Designing an antibody Fv against a bacterial SnoaL-like protein

The starting design is an antibody Fv that sits across a loop and a neighbouring helix of its target, a bacterial SnoaL-like domain-containing protein. All structures and binding effects described here come from computational prediction, not laboratory tests.

Target sequence: MLEFRTAVEARDADAIAATLAEDVVFHSPVAFRPYPGKAMTAAILRGVLRVFEDFRYVRELSGDGGREHALMFEARIGDVAVTGCDFLHLDDDGLIDDFMVMVRPLSAAQALAAAMAAQFERIKAESEAG

Starting design: VH: QVQLVQSGAEVKKPGSSVKVSCKASGGTLKNVNVHWVRQAPGQGLEWMGEIDTTLVSTDYNQRFKGRVTITADESTSTAYMELSSLRSEDTAVYYCARNSDGLPSYVLAIWGQGTLVTVSS VL: DIVMTQTPLSLSVTPGQPASISCRSSQSVQVSPGRYSLHWYLQKPGQSPQLLIYEVSNRLSGVPDRFSGSGSGTDFTLKISRVEAEDVGVYYCMQVLHIPGTFGQGTKLEIK

A model of the two together, with the target as the first chain:
Amino acid sequence: MLEFRTAVEARDADAIAATLAEDVVFHSPVAFRPYPGKAMTAAILRGVLRVFEDFRYVRELSGDGGREHALMFEARIGDVAVTGCDFLHLDDDGLIDDFMVMVRPLSAAQALAAAMAAQFERIKAESEAG
Amino acid sequence: QVQLVQSGAEVKKPGSSVKVSCKASGGTLKNVNVHWVRQAPGQGLEWMGEIDTTLVSTDYNQRFKGRVTITADESTSTAYMELSSLRSEDTAVYYCARNSDGLPSYVLAIWGQGTLVTVSS
Amino acid sequence: DIVMTQTPLSLSVTPGQPASISCRSSQSVQVSPGRYSLHWYLQKPGQSPQLLIYEVSNRLSGVPDRFSGSGSGTDFTLKISRVEAEDVGVYYCMQVLHIPGTFGQGTKLEIK
């Protein structure tokens, strides 16, 4: 059982952050820029917890001896349905060091981009506060 | 084929501000990152900052934070860089650059022609 | 700030001979497994910089195949298998995974 999944389903932001390597790189579904570092990744995930409603993982695939995980999810942003996938790579200590998210359809990606843009200054501030 | 066309050379006095424009021709500035890079005479390249037009979010080189403001107007396909409180050491060629379609935001594939800003008393 | 260190800073090459330029980052520029934010630019005399190679080894369309890039971790290399007259200029390595983006000091290539 992947600790990250348990933490997300509990909506426990501190437990989610504890699953991240210090050198994790986060790859956003809506911005092409990668975001390096645990502090920034944790802040982005806190922001996503504020945006997604009715979040649930519906499918999990694992490979490479438990180093690679794909967690398919469903959620809403208001009345917009979101389907997506979290692609996770684990380092030798079992911590996430590469984290990519993809979402569908186009309307979901647009809604997510708008919702994240609306709070991105808060996210940046949270990453700096530690 | 997208081209970036910058505003013309400027001569400024110390303490004033300059605003350089960067207009996309043959394309848009939607869903791209626009970077600003400067080069003082005889020196290397120095990254100043960027704007992510999807998130409407900027990141600045801390060396310029407080003096540099980067904006974009998607309706006119134009990005701007404003540098305030100019000093003589700000004399440089200022470039805008962006990623090309299909390349990551951090890959500066398309460059403007450069804008010489001269700061002299 | 990540420091990008290029060596050599100046290179004088007989036409037709190979050239090699090293770039070392002060910390990792790894974007994802096997991918690095390490790019090579050429600034020819009187011109804007132009992209040659992105993410270590990917040649931009139109760049001659005599240019190649390699490396991993913090150590990267640009090679020119046979230097030609149009290759003169200043070569820069760059990263922008970490903010601020940073360039190497530049390597001036001249024909001997």

Numbering is sequential along each chain and follows no antibody scheme. Binder residues are marked VH or VL, and unmarked residues belong to the target.

Much of the interface surrounds the target loop from Val30 to Pro36. VH Glu50 forms a salt bridge with Arg33, and VL Ile99 rests against that same arginine. VH Ser105 touches Phe32 and hydrogen-bonds to the loop backbone, while VH Tyr106, VL Val31, VL Leu97 and VL His98 together cover Pro34 and Pro36. VH Leu55 links Ala31 in the loop to Met116, Ala117 and Phe120 in the helix. Nearby, VH Ser57 meets Phe120 and the backbone of VH Thr58 hydrogen-bonds to Lys124. On the target's strands, the backbone of VL Val31 hydrogen-bonds to His27, and VL Pro33 lies against Asp98.

The first mutant, VH L55R and Y106N with VL P33R and I99P, is expected to weaken binding greatly. It has no reliable modelled pose, so its contacts are unknown. Putting a charge at the hydrophobic site of VH Leu55 and taking the ring of VH Tyr106 off Pro34 are plausible costs, but the four edits cannot be separated.

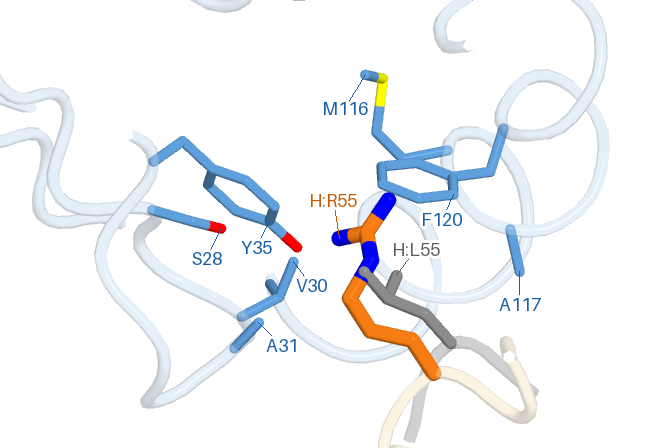
VH L55R is shown near Ala31, Met116 and Phe120, with the old side chain gray, the new one orange and target residues blue. Dashes in these pictures mark polar contacts in a single prediction; the discussion ignores those that don't recur across predictions.

Introducing VL I99Q leaves predicted affinity about the same, and the starting design remains the current lead. Glutamine lies against Arg33 as isoleucine does. Elsewhere, VL Pro33 gains contact with His89 and VH Glu50 loses its salt bridge. The edited position appears to tolerate a polar side chain.

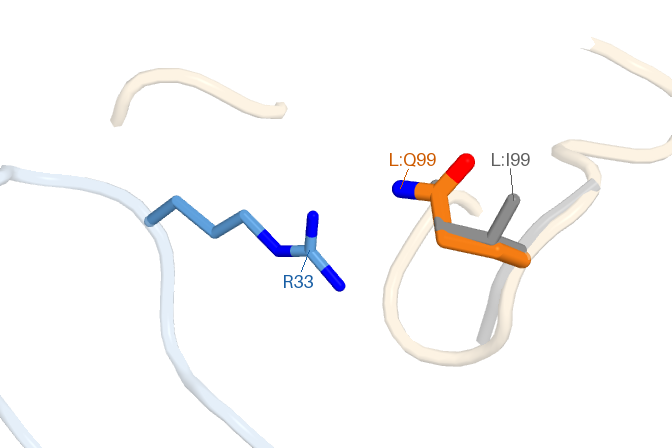
VL I99Q is shown beside target Arg33.

The mutant combining VH L55D with VL Q30R, P33A and L97F is predicted to bind far more weakly than the current lead. It cannot be placed on the target with confidence. VL Gln30 originally only grazes Val25 and VL Pro33 touches Asp98, whereas both leucines make hydrophobic contacts that a charge or a bulky ring could disrupt.

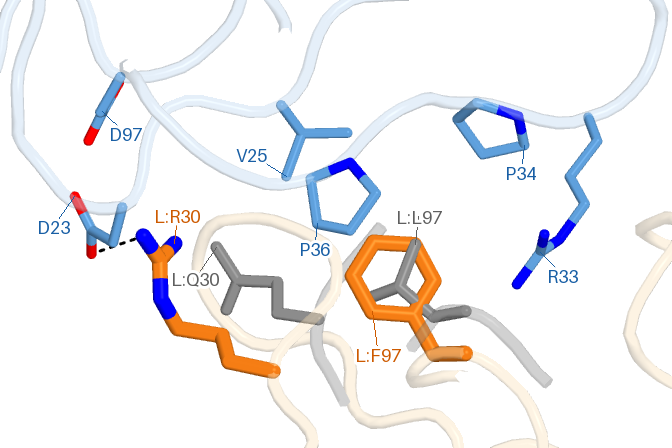
VL L97F and Q30R are shown with target Val25, Pro34 and Pro36.

With VH T58D and VL L97F, predicted binding deteriorates sharply versus the current lead. Again no dependable pose emerges. VH Thr58 holds Lys124 through its backbone, which aspartate could in principle also do, so suspicion falls on phenylalanine crowding Pro34 and Pro36. Neither edit is tested alone, however.

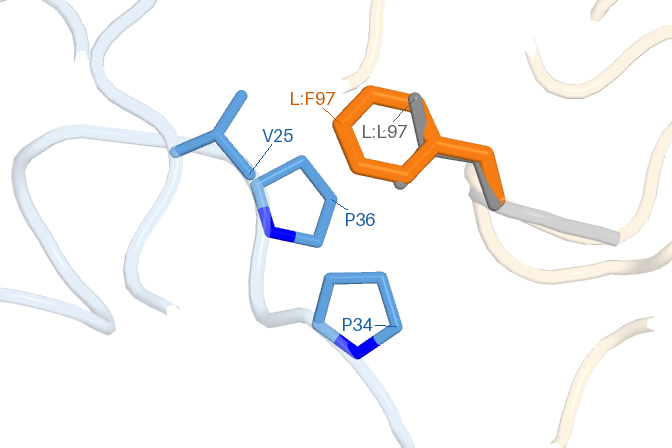
VL L97F is shown near target Val25, Pro34 and Pro36.

Combining VH T54M and L103F with VL P33R and H98F is expected to improve binding, and this mutant becomes the current lead. Where proline only rests against Asp98, VL Arg33 forms a salt bridge with Asp64 and both contacts and hydrogen-bonds to His89. VH Met54 firms up a marginal contact with Ala113. VL Phe98 keeps the contact with Pro36, and VH Phe103, like the leucine before it, only brushes Phe32. The long, positive arginine seems suited to this acidic patch, though the gain belongs to the set.

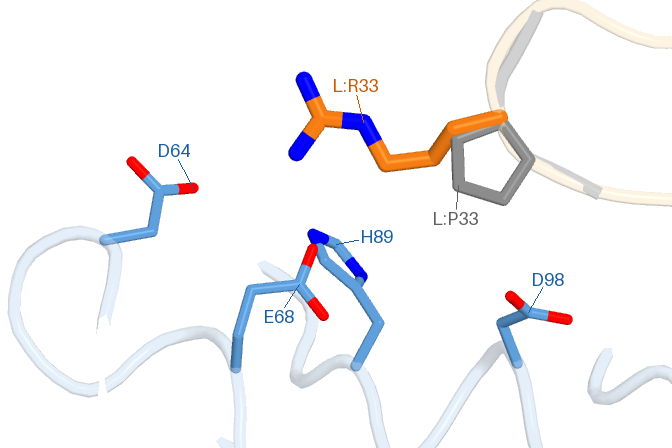
VL P33R is shown with target Asp64, Glu68, His89 and Asp98.

Introducing VH L55M, T58I and F103M with VL R33D greatly lowers predicted affinity. No trustworthy pose remains. Replacing arginine with aspartate near Asp64 could turn attraction into repulsion, and the edits at VH Leu55 and VH Thr58 may also disturb the hold on the helix.

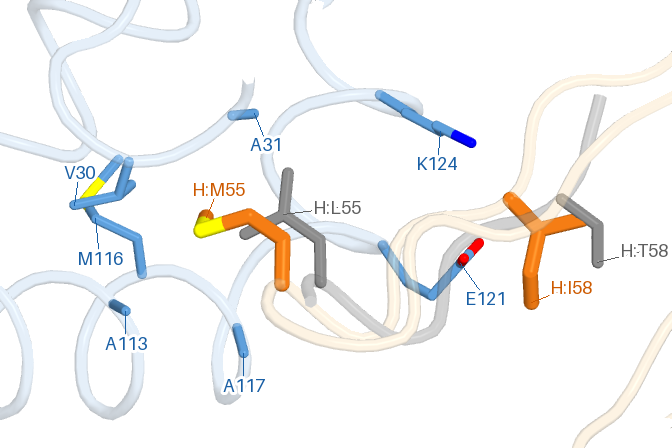
VH L55M and T58I are shown with target Ala31, Met116, Ala117 and Lys124.

The mutant with VH N33D and M54T is predicted to bind more strongly than the current lead, which it replaces. Restoring VH Thr54 loosens the contact with Ala113, so methionine appears dispensable. VH Asp33, like the asparagine, scarcely reaches target Arg33. VH Pro104 gains contact with Phe32, while VL Ile99 loses contact with Arg33. These shifts do not clearly explain the gain, though longer-range attraction between the aspartate and the target arginine may contribute.

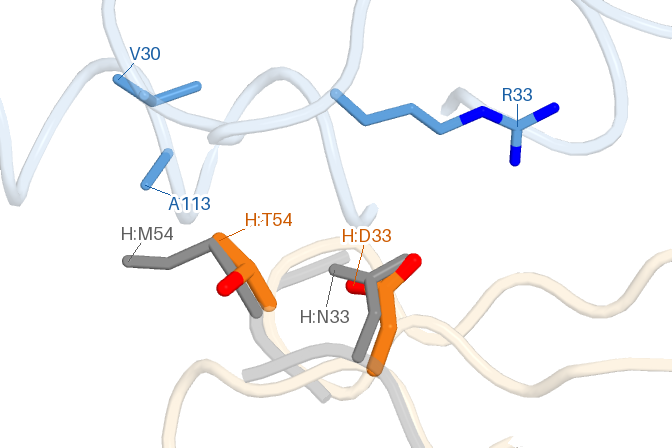
VH M54T and N33D are shown with target Val30, Arg33 and Ala113.

With VH L55I and S57T plus VL R33K and L97I, modelled binding falls far below that of the current lead. VH Ile55 keeps Ala31 but trades Met116 and Phe120 for Val30 and Ala113. VH Thr57 and VL Ile97 retain their partners. VL Lys33 pairs with Asp64, whereas the current lead's arginine only skims Glu68 and Asp98. Among other shifts, VH Asp52 gains a hydrogen bond to the Phe32 backbone, VH Asp59 loses a salt bridge with Lys124, and VL Val31 leaves Pro34. Three new side chains that branch close to the backbone may distort the fit.

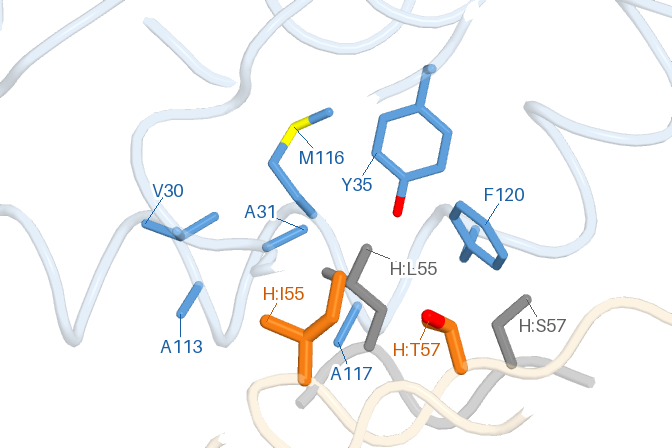
VH L55I and S57T are shown with target Val30, Ala31, Ala113, Met116 and Phe120.

The pair VH L55W and T58S is expected to weaken binding. Tryptophan keeps leucine's partners, adds Val30, Ala113 and Ala117, and hydrogen-bonds to Tyr35. Serine preserves the backbone bond to Lys124, while VH Pro104 comes away from Phe32. The contacts alone do not explain the loss; the large ring may fit only with strain.

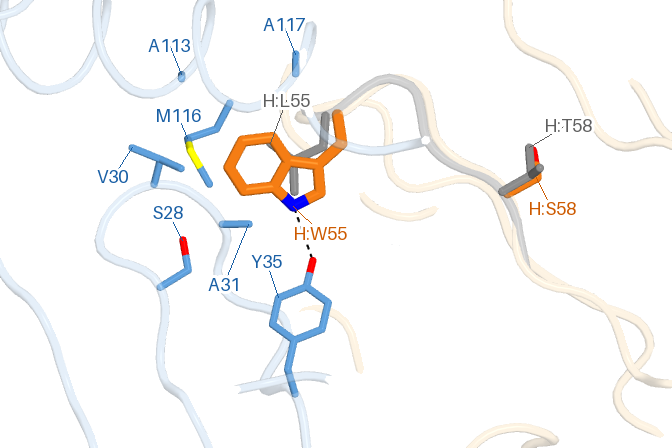
VH L55W and T58S are shown with target Val30, Ala31, Tyr35 and Met116.

Introducing VH D33N, S57W, F103G and Y106F lowers predicted affinity. VH Trp57 reaches Tyr35 and Ile123 as well as Phe120, but VH Leu55 shifts from Met116 and Phe120 to Ala113, and VH Asp59 loses a salt bridge with Arg33. The other edited positions keep similar contacts. Tryptophan may be displacing its leucine neighbour, and removing the charge of VH Asp33 could add to the cost.

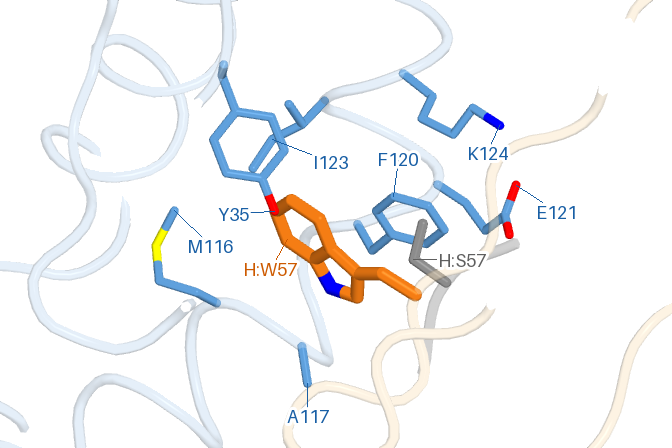
VH S57W is shown with target Tyr35, Phe120 and Ile123.

The mutant carrying VH S105T with VL V31Y, R33N and F98H is predicted to bind much more weakly than the current lead. Its placement is too uncertain to show contacts. In the current lead, VH Ser105 hydrogen-bonds to the Phe32 backbone, and VL Val31 sits against Pro34 while bonding to His27. Larger side chains may not fit such close approaches, although the other two edits could also matter.

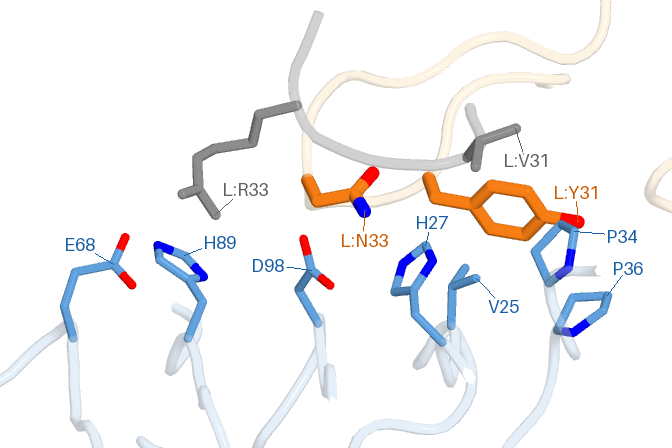
VL V31Y and R33N are laid onto the earlier design's pose, near target His27, Pro34, His89 and Asp98.

With VH N99Y alone, predicted binding improves greatly, making this mutant the current lead. Asparagine has no consistent target contact, whereas tyrosine settles against Phe32. VH Tyr106 now spans Phe32 and Arg33 as well as Pro34, and VL Arg33 regains its hydrogen bond to His89. VH Pro104 gives up Phe32 and VH Asp59 its salt bridge with Arg33. The likely benefit is an aromatic cluster that shields the target phenylalanine from water.

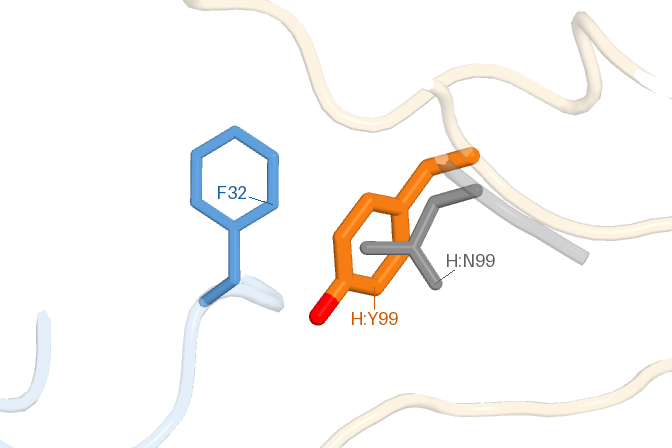
VH N99Y is shown beside target Phe32.

Combining VH E50Y, S57D and Y106Q with VL R33Y is expected to weaken binding severely. VH Tyr50 still touches and hydrogen-bonds to Arg33 but cannot form a salt bridge. VH Gln106 loses Phe32, and VL Tyr33 hardly reaches His89. VH Asp57 keeps Phe120 and exchanges serine's hydrogen bonds to Glu121 and Lys124 for a salt bridge with Lys124. That new pairing apparently cannot offset the losses.

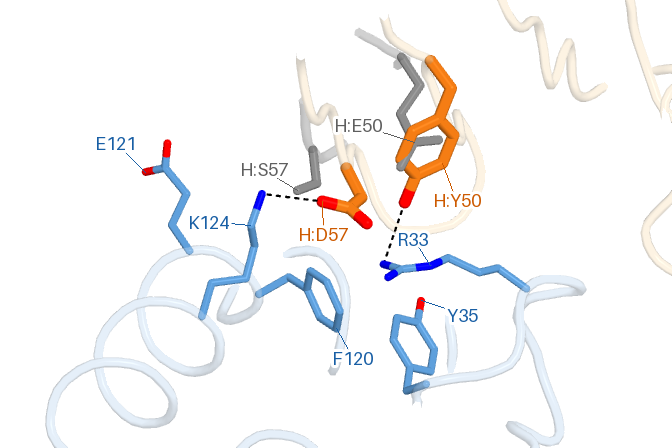
VH S57D and E50Y are shown with target Arg33, Phe120, Glu121 and Lys124.

Introducing VH L55D on its own lowers predicted affinity. Aspartate touches Ala117 instead of Ala31, Met116 and Phe120. Nearby, VH Ser57 loses Phe120 and its hydrogen bond to Lys124, although VH Asp59 regains its salt bridge with Arg33. A short, charged side chain seems a poor match for this hydrophobic patch.

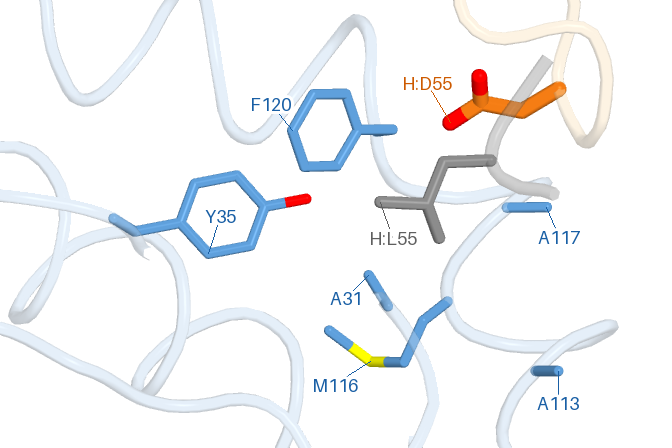
VH L55D is shown with target Ala31, Met116, Ala117 and Phe120.

The best design overall is the mutant that introduces VH N99Y. It also carries VH N33D and L103F and VL P33R and H98F. Its interface is modelled with confidence, and it is predicted to bind far better than the starting design.

Final design: VH: QVQLVQSGAEVKKPGSSVKVSCKASGGTLKNVDVHWVRQAPGQGLEWMGEIDTTLVSTDYNQRFKGRVTITADESTSTAYMELSSLRSEDTAVYYCARYSDGFPSYVLAIWGQGTLVTVSS VL: DIVMTQTPLSLSVTPGQPASISCRSSQSVQVSRGRYSLHWYLQKPGQSPQLLIYEVSNRLSGVPDRFSGSGSGTDFTLKISRVEAEDVGVYYCMQVLFIPGTFGQGTKLEIK

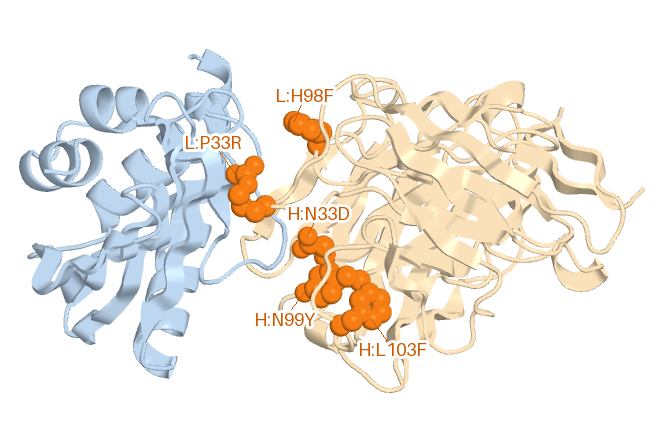
The whole final complex is shown with the target pale blue, the binder pale orange and side chains that differ from the start as orange spheres.

Against this target, the predictions favor aromatic packing around Phe32, supplied by VH Tyr106 and by VH Tyr99, the only gain traced to a single edit. They also favor acidic residues near target Arg33 (VH Glu50 and possibly VH Asp33) and nonpolar cover for Pro34 and Pro36 (VL Val31, VL Leu97 and VL Phe98). At the helix, the preferred arrangement is a medium-sized hydrophobic residue, VH Leu55, beside a small polar one, VH Ser57, with VH Asp59 and the VH Thr58 backbone holding Lys124. VL Arg33 offers a long hydrogen-bond donor to His89.

The predictions disfavor aspartate in place of VH Leu55. With less certainty, because the edits come in groups, they disfavor other replacements of that leucine, added bulk at VH Ser57, VL Val31 or VL Leu97, and an acid in place of VL Arg33. Extra contacts alone do not guarantee better predicted binding.